The target, a phosphoenolpyruvate-dependent PTS family enzyme IIA component from Klebsiella pneumoniae, offers a site where greasy side chains lie among charged and polar ones. A nanobody has to cover the former without stranding the latter away from water. All structures and binding outcomes here are computed, not measured.

Target sequence: MIDNITLDNLHIGCKASNKAEVIAMIGAEFKAKGYVNQECVHFLLEREHQVSTFLGNGITLPHLPKSATDIILKTGIEIYQFPDGVIWDRSNVMFIAIGVIAKEKEHIDVLKEIASILAMS

Starting nanobody: QVQLVESGGGLVQAGGSLRLSCAASGITDNDYLGGWYRQAPGKERELVAGIDDSGSSTYYADSVKGRFTISRDNAKNTVYLQMNSLKPEDTAVYYCAADGPLLLVPEYWGQGTQVTVSS

Co-folded model of the target and the binder:
Amino acid sequence: MIDNITLDNLHIGCKASNKAEVIAMIGAEFKAKGYVNQECVHFLLEREHQVSTFLGNGITLPHLPKSATDIILKTGIEIYQFPDGVIWDRSNVMFIAIGVIAKEKEHIDVLKEIASILAMS
Amino acid sequence: QVQLVESGGGLVQAGGSLRLSCAASGITDNDYLGGWYRQAPGKERELVAGIDDSGSSTYYADSVKGRFTISRDNAKNTVYLQMNSLKPEDTAVYYCAADGPLLLVPEYWGQGTQVTVSS
Repeated sequence: MIDNITLDNLHIGCKASNKAEVIAMIGAEFKAKGYVNQECVHFLLEREHQVSTFLGNGITLPHLPKSATDIILKTGIEIYQFPDGVIWDRSNVMFIAIGVIAKEKEHIDVLKEIASILAMS
Repeated sequence: QVQLVESGGGLVQAGGSLRLSCAASGITDNDYLGGWYRQAPGKERELVAGIDDSGSSTYYADSVKGRFTISRDNAKNTVYLQMNSLKPEDTAVYYCAADGPLLLVPEYWGQGTQVTVSS
């Protein structure tokens, strides 16, 4: 059950030209909302370049690599809906990005929340 | 380079038990080892159980709750899956996986170990 989803965590009607723009907007939001103590876009890009976070069905899960967990101040999920789609990988188009920040001891709890979200779709 | 080796699979009668092990080598501070997945013939790979680095938080798929237990031994870089009260529908290849804090998008996979439960 997602207990903390509010209008502030759900971003409808987003637009972006490419994957890098999406990740930049998510990283800026993480900093602006106090999830992290420093800029994190490059960490999000590093994780995405290791193995794509595309799950299928137009959904991605941008998140920080383990090496960046020191910068995390609080756990949260930010959901972004892109009605026009954004090319994520060669043949994959993203329509929903779920930006995830989880402190080390809380990532199983976040996994449960995300699994619940995916089951509703 | 990360290498994951599953072991402990085999043929067992329904109601029986098996204990799977996932031994990891090449694991760095940047890698989590904490997920067990399975893939039955003709089906998609599914997450069965997950465990955090400390071992204090766990996740189980509804189909295995109360029957399977995930645990870890950090000194050996090993994750275990204790499977009790096995059913024929548990028949699958079982894989361990490593990734960052999210087990839904694993970066590394083992070769898998076959579990076959006869009726």

Residues are numbered sequentially along each chain, not by an antibody scheme. Mutations are always in the binder, and each trial is compared with the template, the best design so far. The starting nanobody has no reliably modelled position on the target.

## Trial 1: D31 and L103

What happens with D31W in CDR1 and L103R in CDR3?

Result: The pair is predicted to bind worse and is dropped. Neither version docks convincingly, so contacts cannot explain the decline or assign it to one mutation.

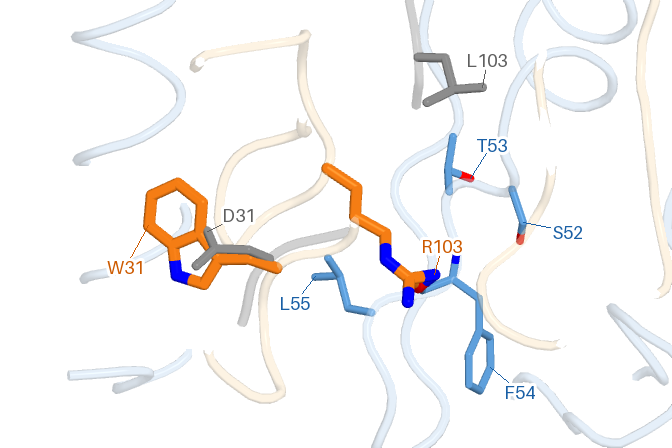
D31W and L103R near target T53, F54 and L55, with the old binder laid onto the new pose; old side chains are gray, new ones orange and target residues blue. These views use one predicted model apiece and draw its polar contacts as dashes; the description keeps to bonds found in a majority of the models.

## Trial 2: S57

How does S57F in CDR2 fare?

Result: Predicted affinity falls, so serine stays. The ring adds hydrophobic bulk, but the placement remains too uncertain to suggest a cause.

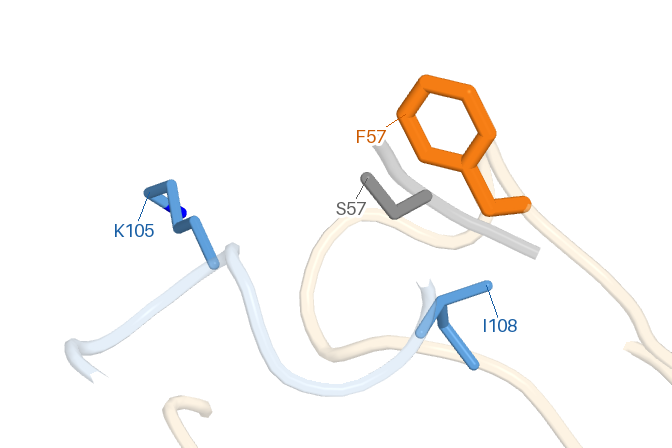
S57F with target K105 and I108.

## Trial 3: D31

What does D31S do in CDR1?

Result: This design is expected to be a stronger binder and becomes the template. A credible pose emerges, with the S31 backbone hydrogen-bonded to target K66. Since that bond does not use the hydroxyl, the benefit may come from shedding aspartate's charge.

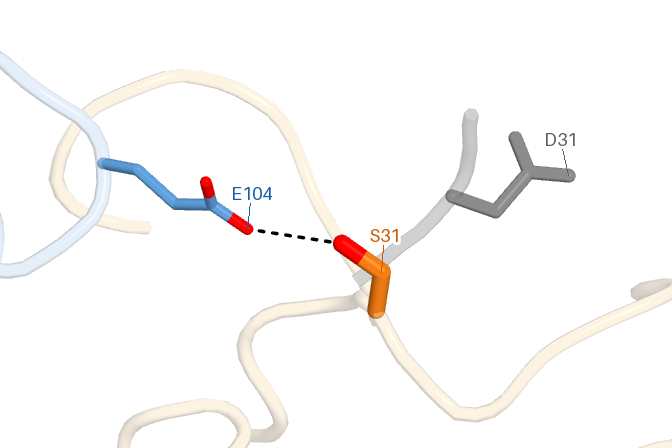
D31S near target E104, with the old binder laid onto the new pose.

## Trial 4: D52

What about D52S in CDR2?

Result: It is predicted to bind worse, and D52 stays. Both side chains only graze target I108. Binder D53 loses its salt bridge to target K105, and binder Y59 leaves target A115, so D52 may help shape the loop.

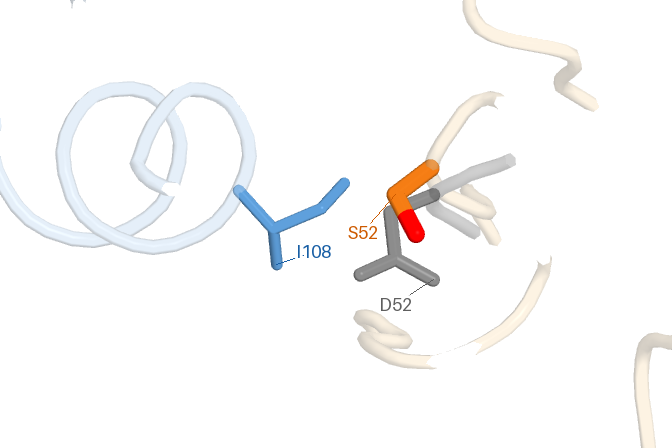
D52S with target I108.

## Trial 5: Y59

How does Y59V change things in CDR2?

Result: Predicted affinity falls sharply, and tyrosine is kept. Y59 lies against target L111 and A115, whereas the valine design has no dependable pose. Valine is hydrophobic too, but probably too short to cover this helical surface.

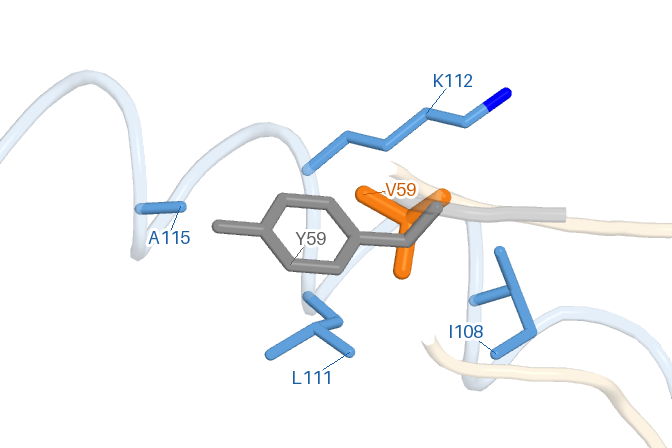
Y59V with target I108, L111, K112 and A115.

## Trial 6: E107

What follows from E107Q in CDR3?

Result: Predicted affinity rises, making this the template. Glutamate merely brushes target R47 and Q50, while glutamine hydrogen-bonds to Q50 and rests against target V51. A neutral amide plausibly sits more easily beside valine. The two contacts lost in trial 4 disappear here too, so their loss alone is a doubtful explanation for that result.

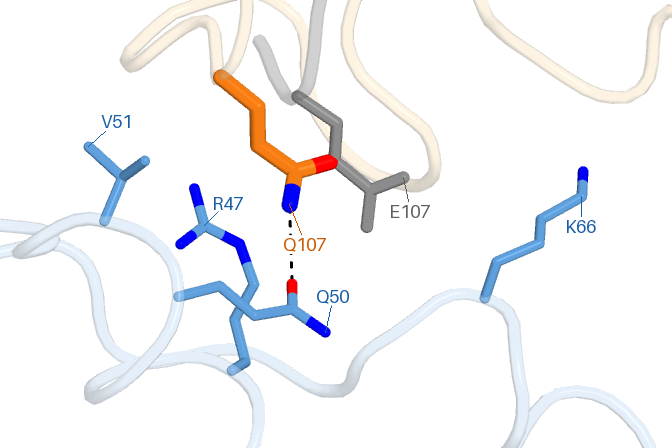
E107Q with target R47, Q50 and V51.

## Trial 7: L103

Does L103I make a difference in CDR3?

Result: Predicted affinity is about level, and leucine remains. Either isomer contacts target L111, suggesting some freedom of shape here. Binder Y59 regains target A115, while binder L102 slips off target L111.

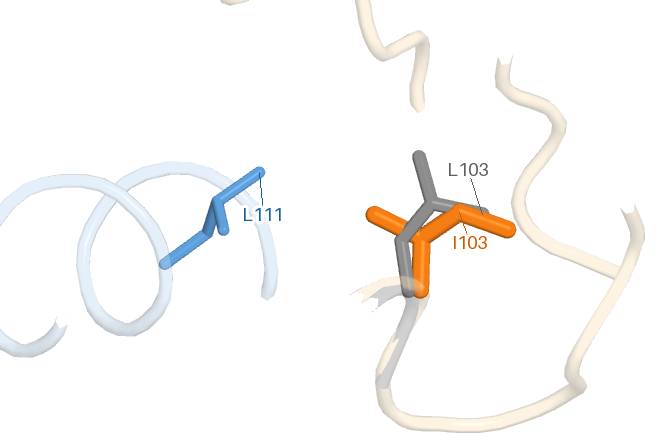
L103I with target L111.

## Trial 8: S54 and P101

What do S54D in CDR2 and P101V in CDR3 do together?

Result: The design is predicted to bind far better, and both mutations enter the template. S54 has no consistent partner, but D54 forms a salt bridge with target K105. V101 keeps proline's contact with target H63 and adds target K66. Elsewhere, the D53 bridge to target K105 returns, Y59 meets target A115, and V105 reaches target L61. Charge pairing and a less constrained CDR3 could both contribute, and this trial cannot separate them.

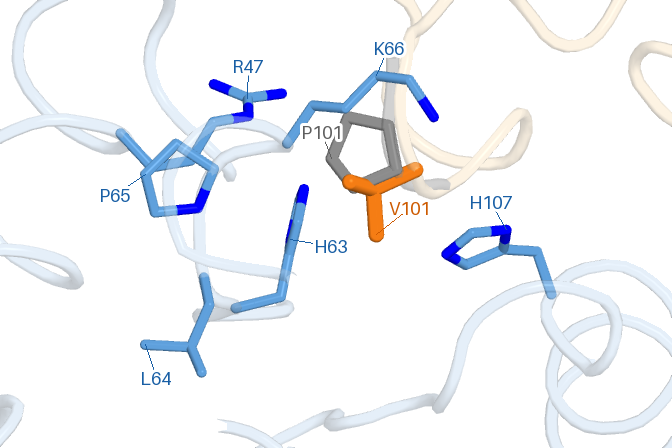
P101V with target H63, P65 and K66.

## Trial 9: L33 and L104

What is the effect of L33A in CDR1 with L104I in CDR3?

Result: A much weaker binder is expected, so both leucines stay. Alanine gives up L33's contact with target H107. I104 retains target L61, L111 and I114 and adds L55, but neighboring L102 loses target L61 and L111. A new bond from the V101 backbone to target H107 apparently does not compensate. Either mutation could be responsible.

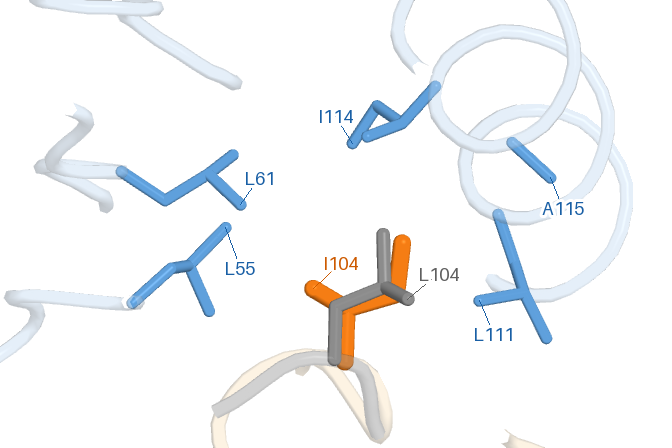
L104I with target L55, L61, L111 and I114.

## Trial 10: D54

How does D54Y play out in CDR2?

Result: The design is predicted to bind about as well, and D54 is retained. Tyrosine leans against target K105 in place of the salt bridge, and binder D53 switches from that lysine to target K66. L102 gains target I114 while Y59 loses target A115. A negative charge at binder position 54 thus seems optional.

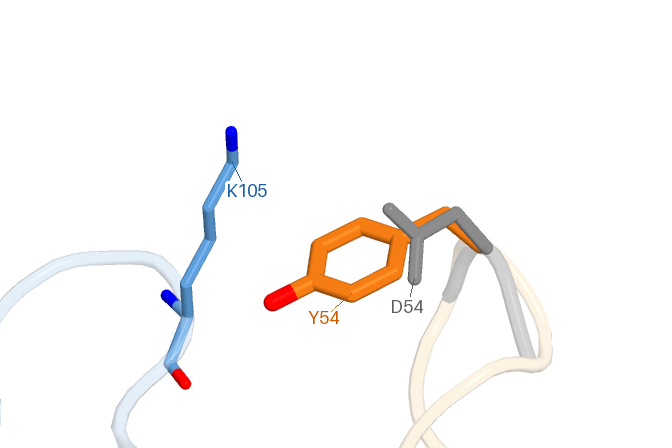
D54Y with target K105.

## Trial 11: D53

What changes with D53E in CDR2?

Result: Predicted affinity holds steady, as does the template. D53 pairs with target K105 but lies near the like charge of target E104. The longer glutamate pairs with target K66 instead, seemingly an even exchange.

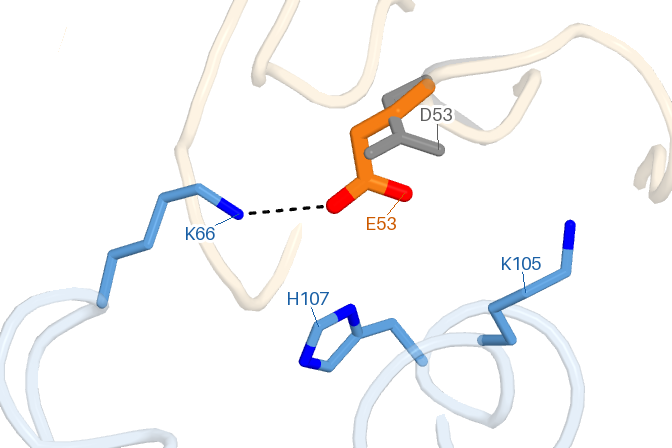
D53E with target K66 and K105.

## Trial 12: V105

How is V105E received in CDR3?

Result: Predicted affinity falls steeply, and the mutation is discarded. Valine nestles against target T53, L55 and L61, its backbone bonded to target R47. Glutamate keeps only L55. Binder D99 also loses its salt bridge to target R47, and Q107 leaves target V51. Placing a charge on this largely nonpolar patch probably unsettles the loop.

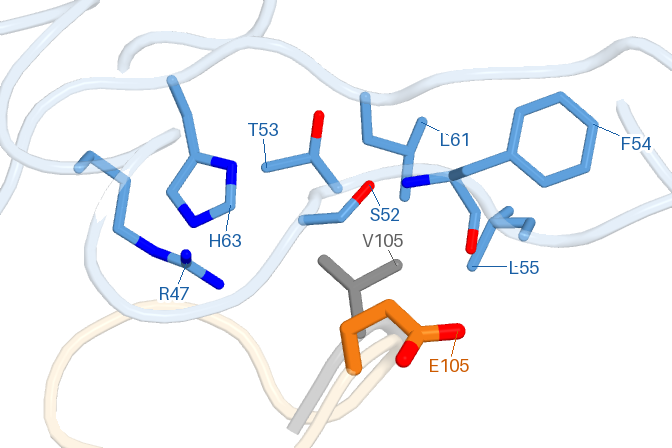
V105E with target R47, T53, L55 and L61.

## Trial 13: Y59

What happens with Y59R in CDR2?

Result: It is predicted to bind far worse and is set aside. The template's tyrosine now spans target L111, K112 and A115, but with arginine no trustworthy pose remains. Arginine has length, yet lacks the aromatic ring and may be repelled by K112.

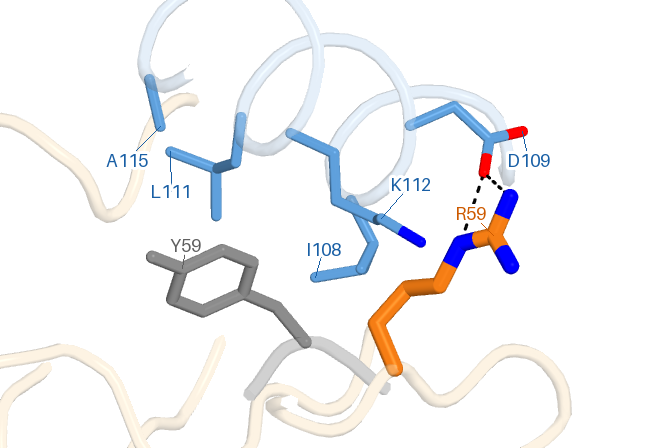
Y59R with target L111, K112 and A115.

## Trial 14: Y59

And with Y59D, the opposite charge?

Result: This is expected to be a much weaker binder, so Y59 stays. Aspartate touches only target K112, abandoning L111 and A115, and the binder's T58 backbone loses its hydrogen bond to K112. With valine and both charges disfavored, the likely need is a broad ring.

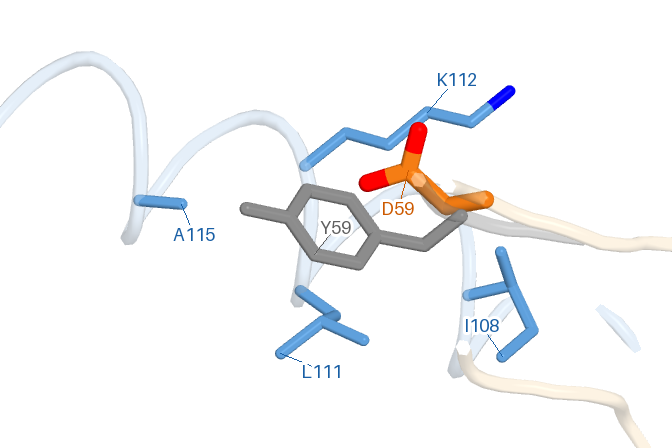
Y59D with target L111, K112 and A115.

## Trial 15: L102

What does L102F bring to CDR3?

Result: Predicted affinity falls, and leucine is kept. Phenylalanine preserves leucine's contacts with target L61, H63, V100 and L111, and adds V110 and I114. The extra contacts do not explain the decline, though the rigid ring may fit awkwardly.

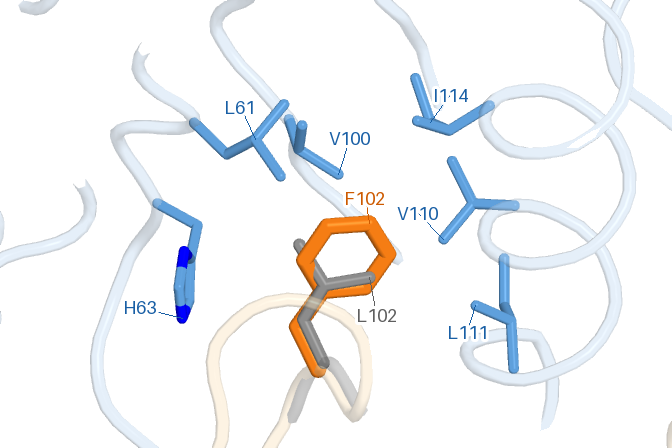
L102F with target L61, H63, V100, V110, L111 and I114.

## Trial 16: G50 and Y59

How do G50D and Y59A fare together in CDR2?

Result: The pair is predicted to bind much worse, and neither is kept. In the template, G50 skims target I108 and Y59 covers target L111, K112 and A115. The mutant cannot be placed reliably. Losing the ring fits the earlier Y59 trials, but a charge near I108 could also hurt.

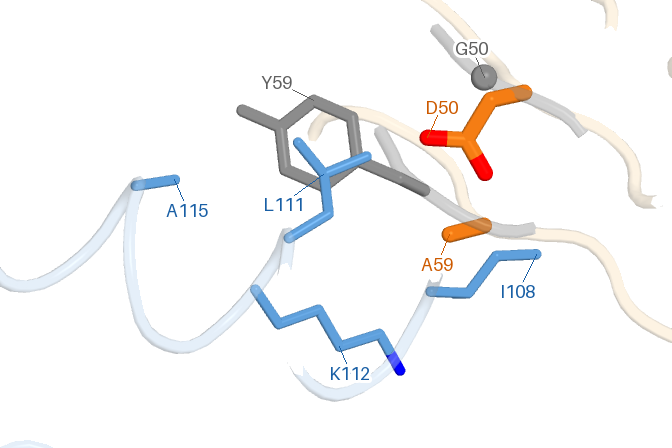
G50D and Y59A with target I108, L111, K112 and A115.

## Trial 17: L102

What about L102W in CDR3?

Result: Predicted affinity falls heavily, leaving the template unchanged. Tryptophan keeps target H63 and V100 and reaches A102, H107 and V110, but loses L61 and L111. Leucine, phenylalanine and tryptophan fare progressively worse, suggesting a pocket with limited room.

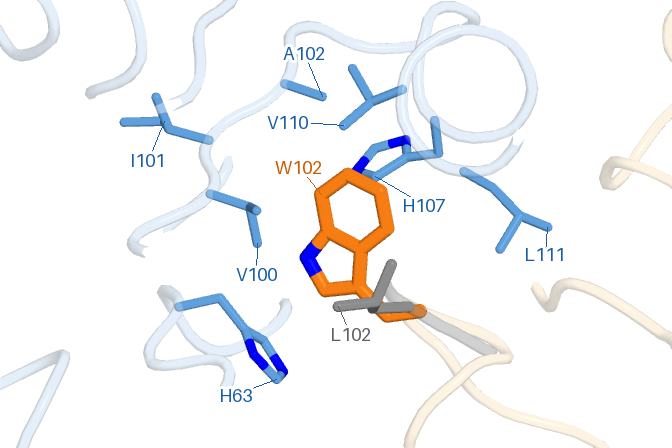
L102W with target H63, V100, A102, H107 and V110.

## Trial 18: G100 and Q107

What comes of G100E and Q107Y in CDR3?

Result: Predicted affinity is essentially unchanged, and neither is adopted. G100 hardly meets target K66 and H107, whereas glutamate lies along K66. Tyrosine keeps glutamine's contact with target V51 and adds Q50, but binder D99 loses its bridge to target R47. Gains and losses may cancel.

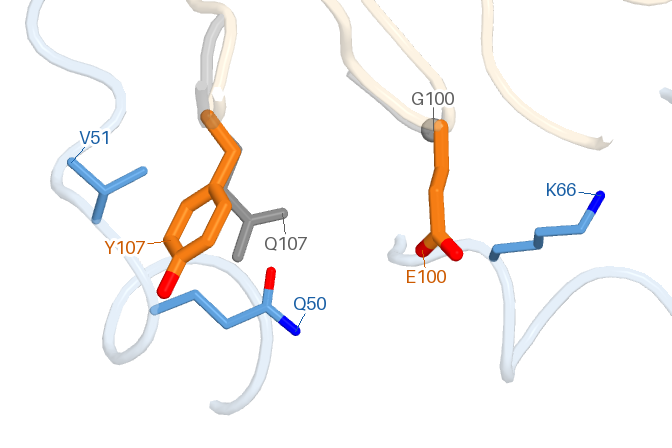
G100E and Q107Y with target Q50, V51 and K66.

## What this target wants

The best design is the template from trial 8, carrying D31S, S54D, P101V and E107Q. It has a confidently modelled interface and is predicted to bind far better than the start.

Final nanobody: QVQLVESGGGLVQAGGSLRLSCAASGITDNSYLGGWYRQAPGKERELVAGIDDDGSSTYYADSVKGRFTISRDNAKNTVYLQMNSLKPEDTAVYYCAADGVLLLVPQYWGQGTQVTVSS

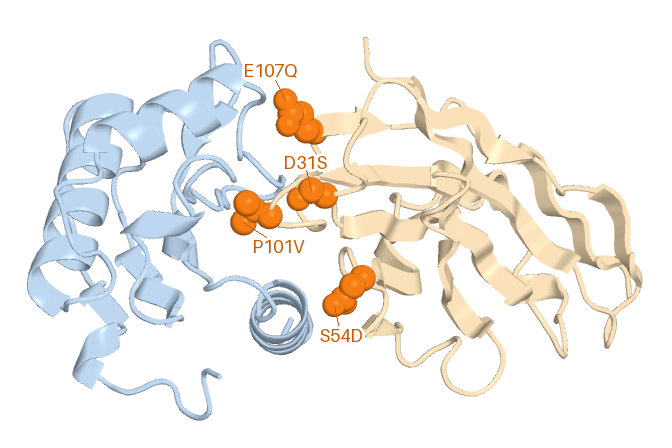
The final complex, with the target pale blue, the binder pale orange and side chains that differ from the start as orange spheres.

The predictions favor an aliphatic CDR3 stretch, binder L102 through V105, over the hydrophobic patch around target L55, L61, V100, L111 and I114. Position 102 prefers leucine to aromatic rings, 103 accepts leucine or isoleucine, and 105 prefers valine to glutamate. Binder Y59 supplies a broad ring against target L111, K112 and A115, and no substitute tried matches it.

Around this core, the models favor serine at binder position 31 and glutamine at 107 over the original acids, with D52 and S57 left alone. Acids at 53 and 54 pair with target lysines, with some latitude, and binder D99 pairs with target R47. D54 and V101 are supported only as a pair, and L33 and L104 are likewise best retained together. The main things to avoid are charge on the hydrophobic patch, extra bulk at 102 and loss of the ring at 59.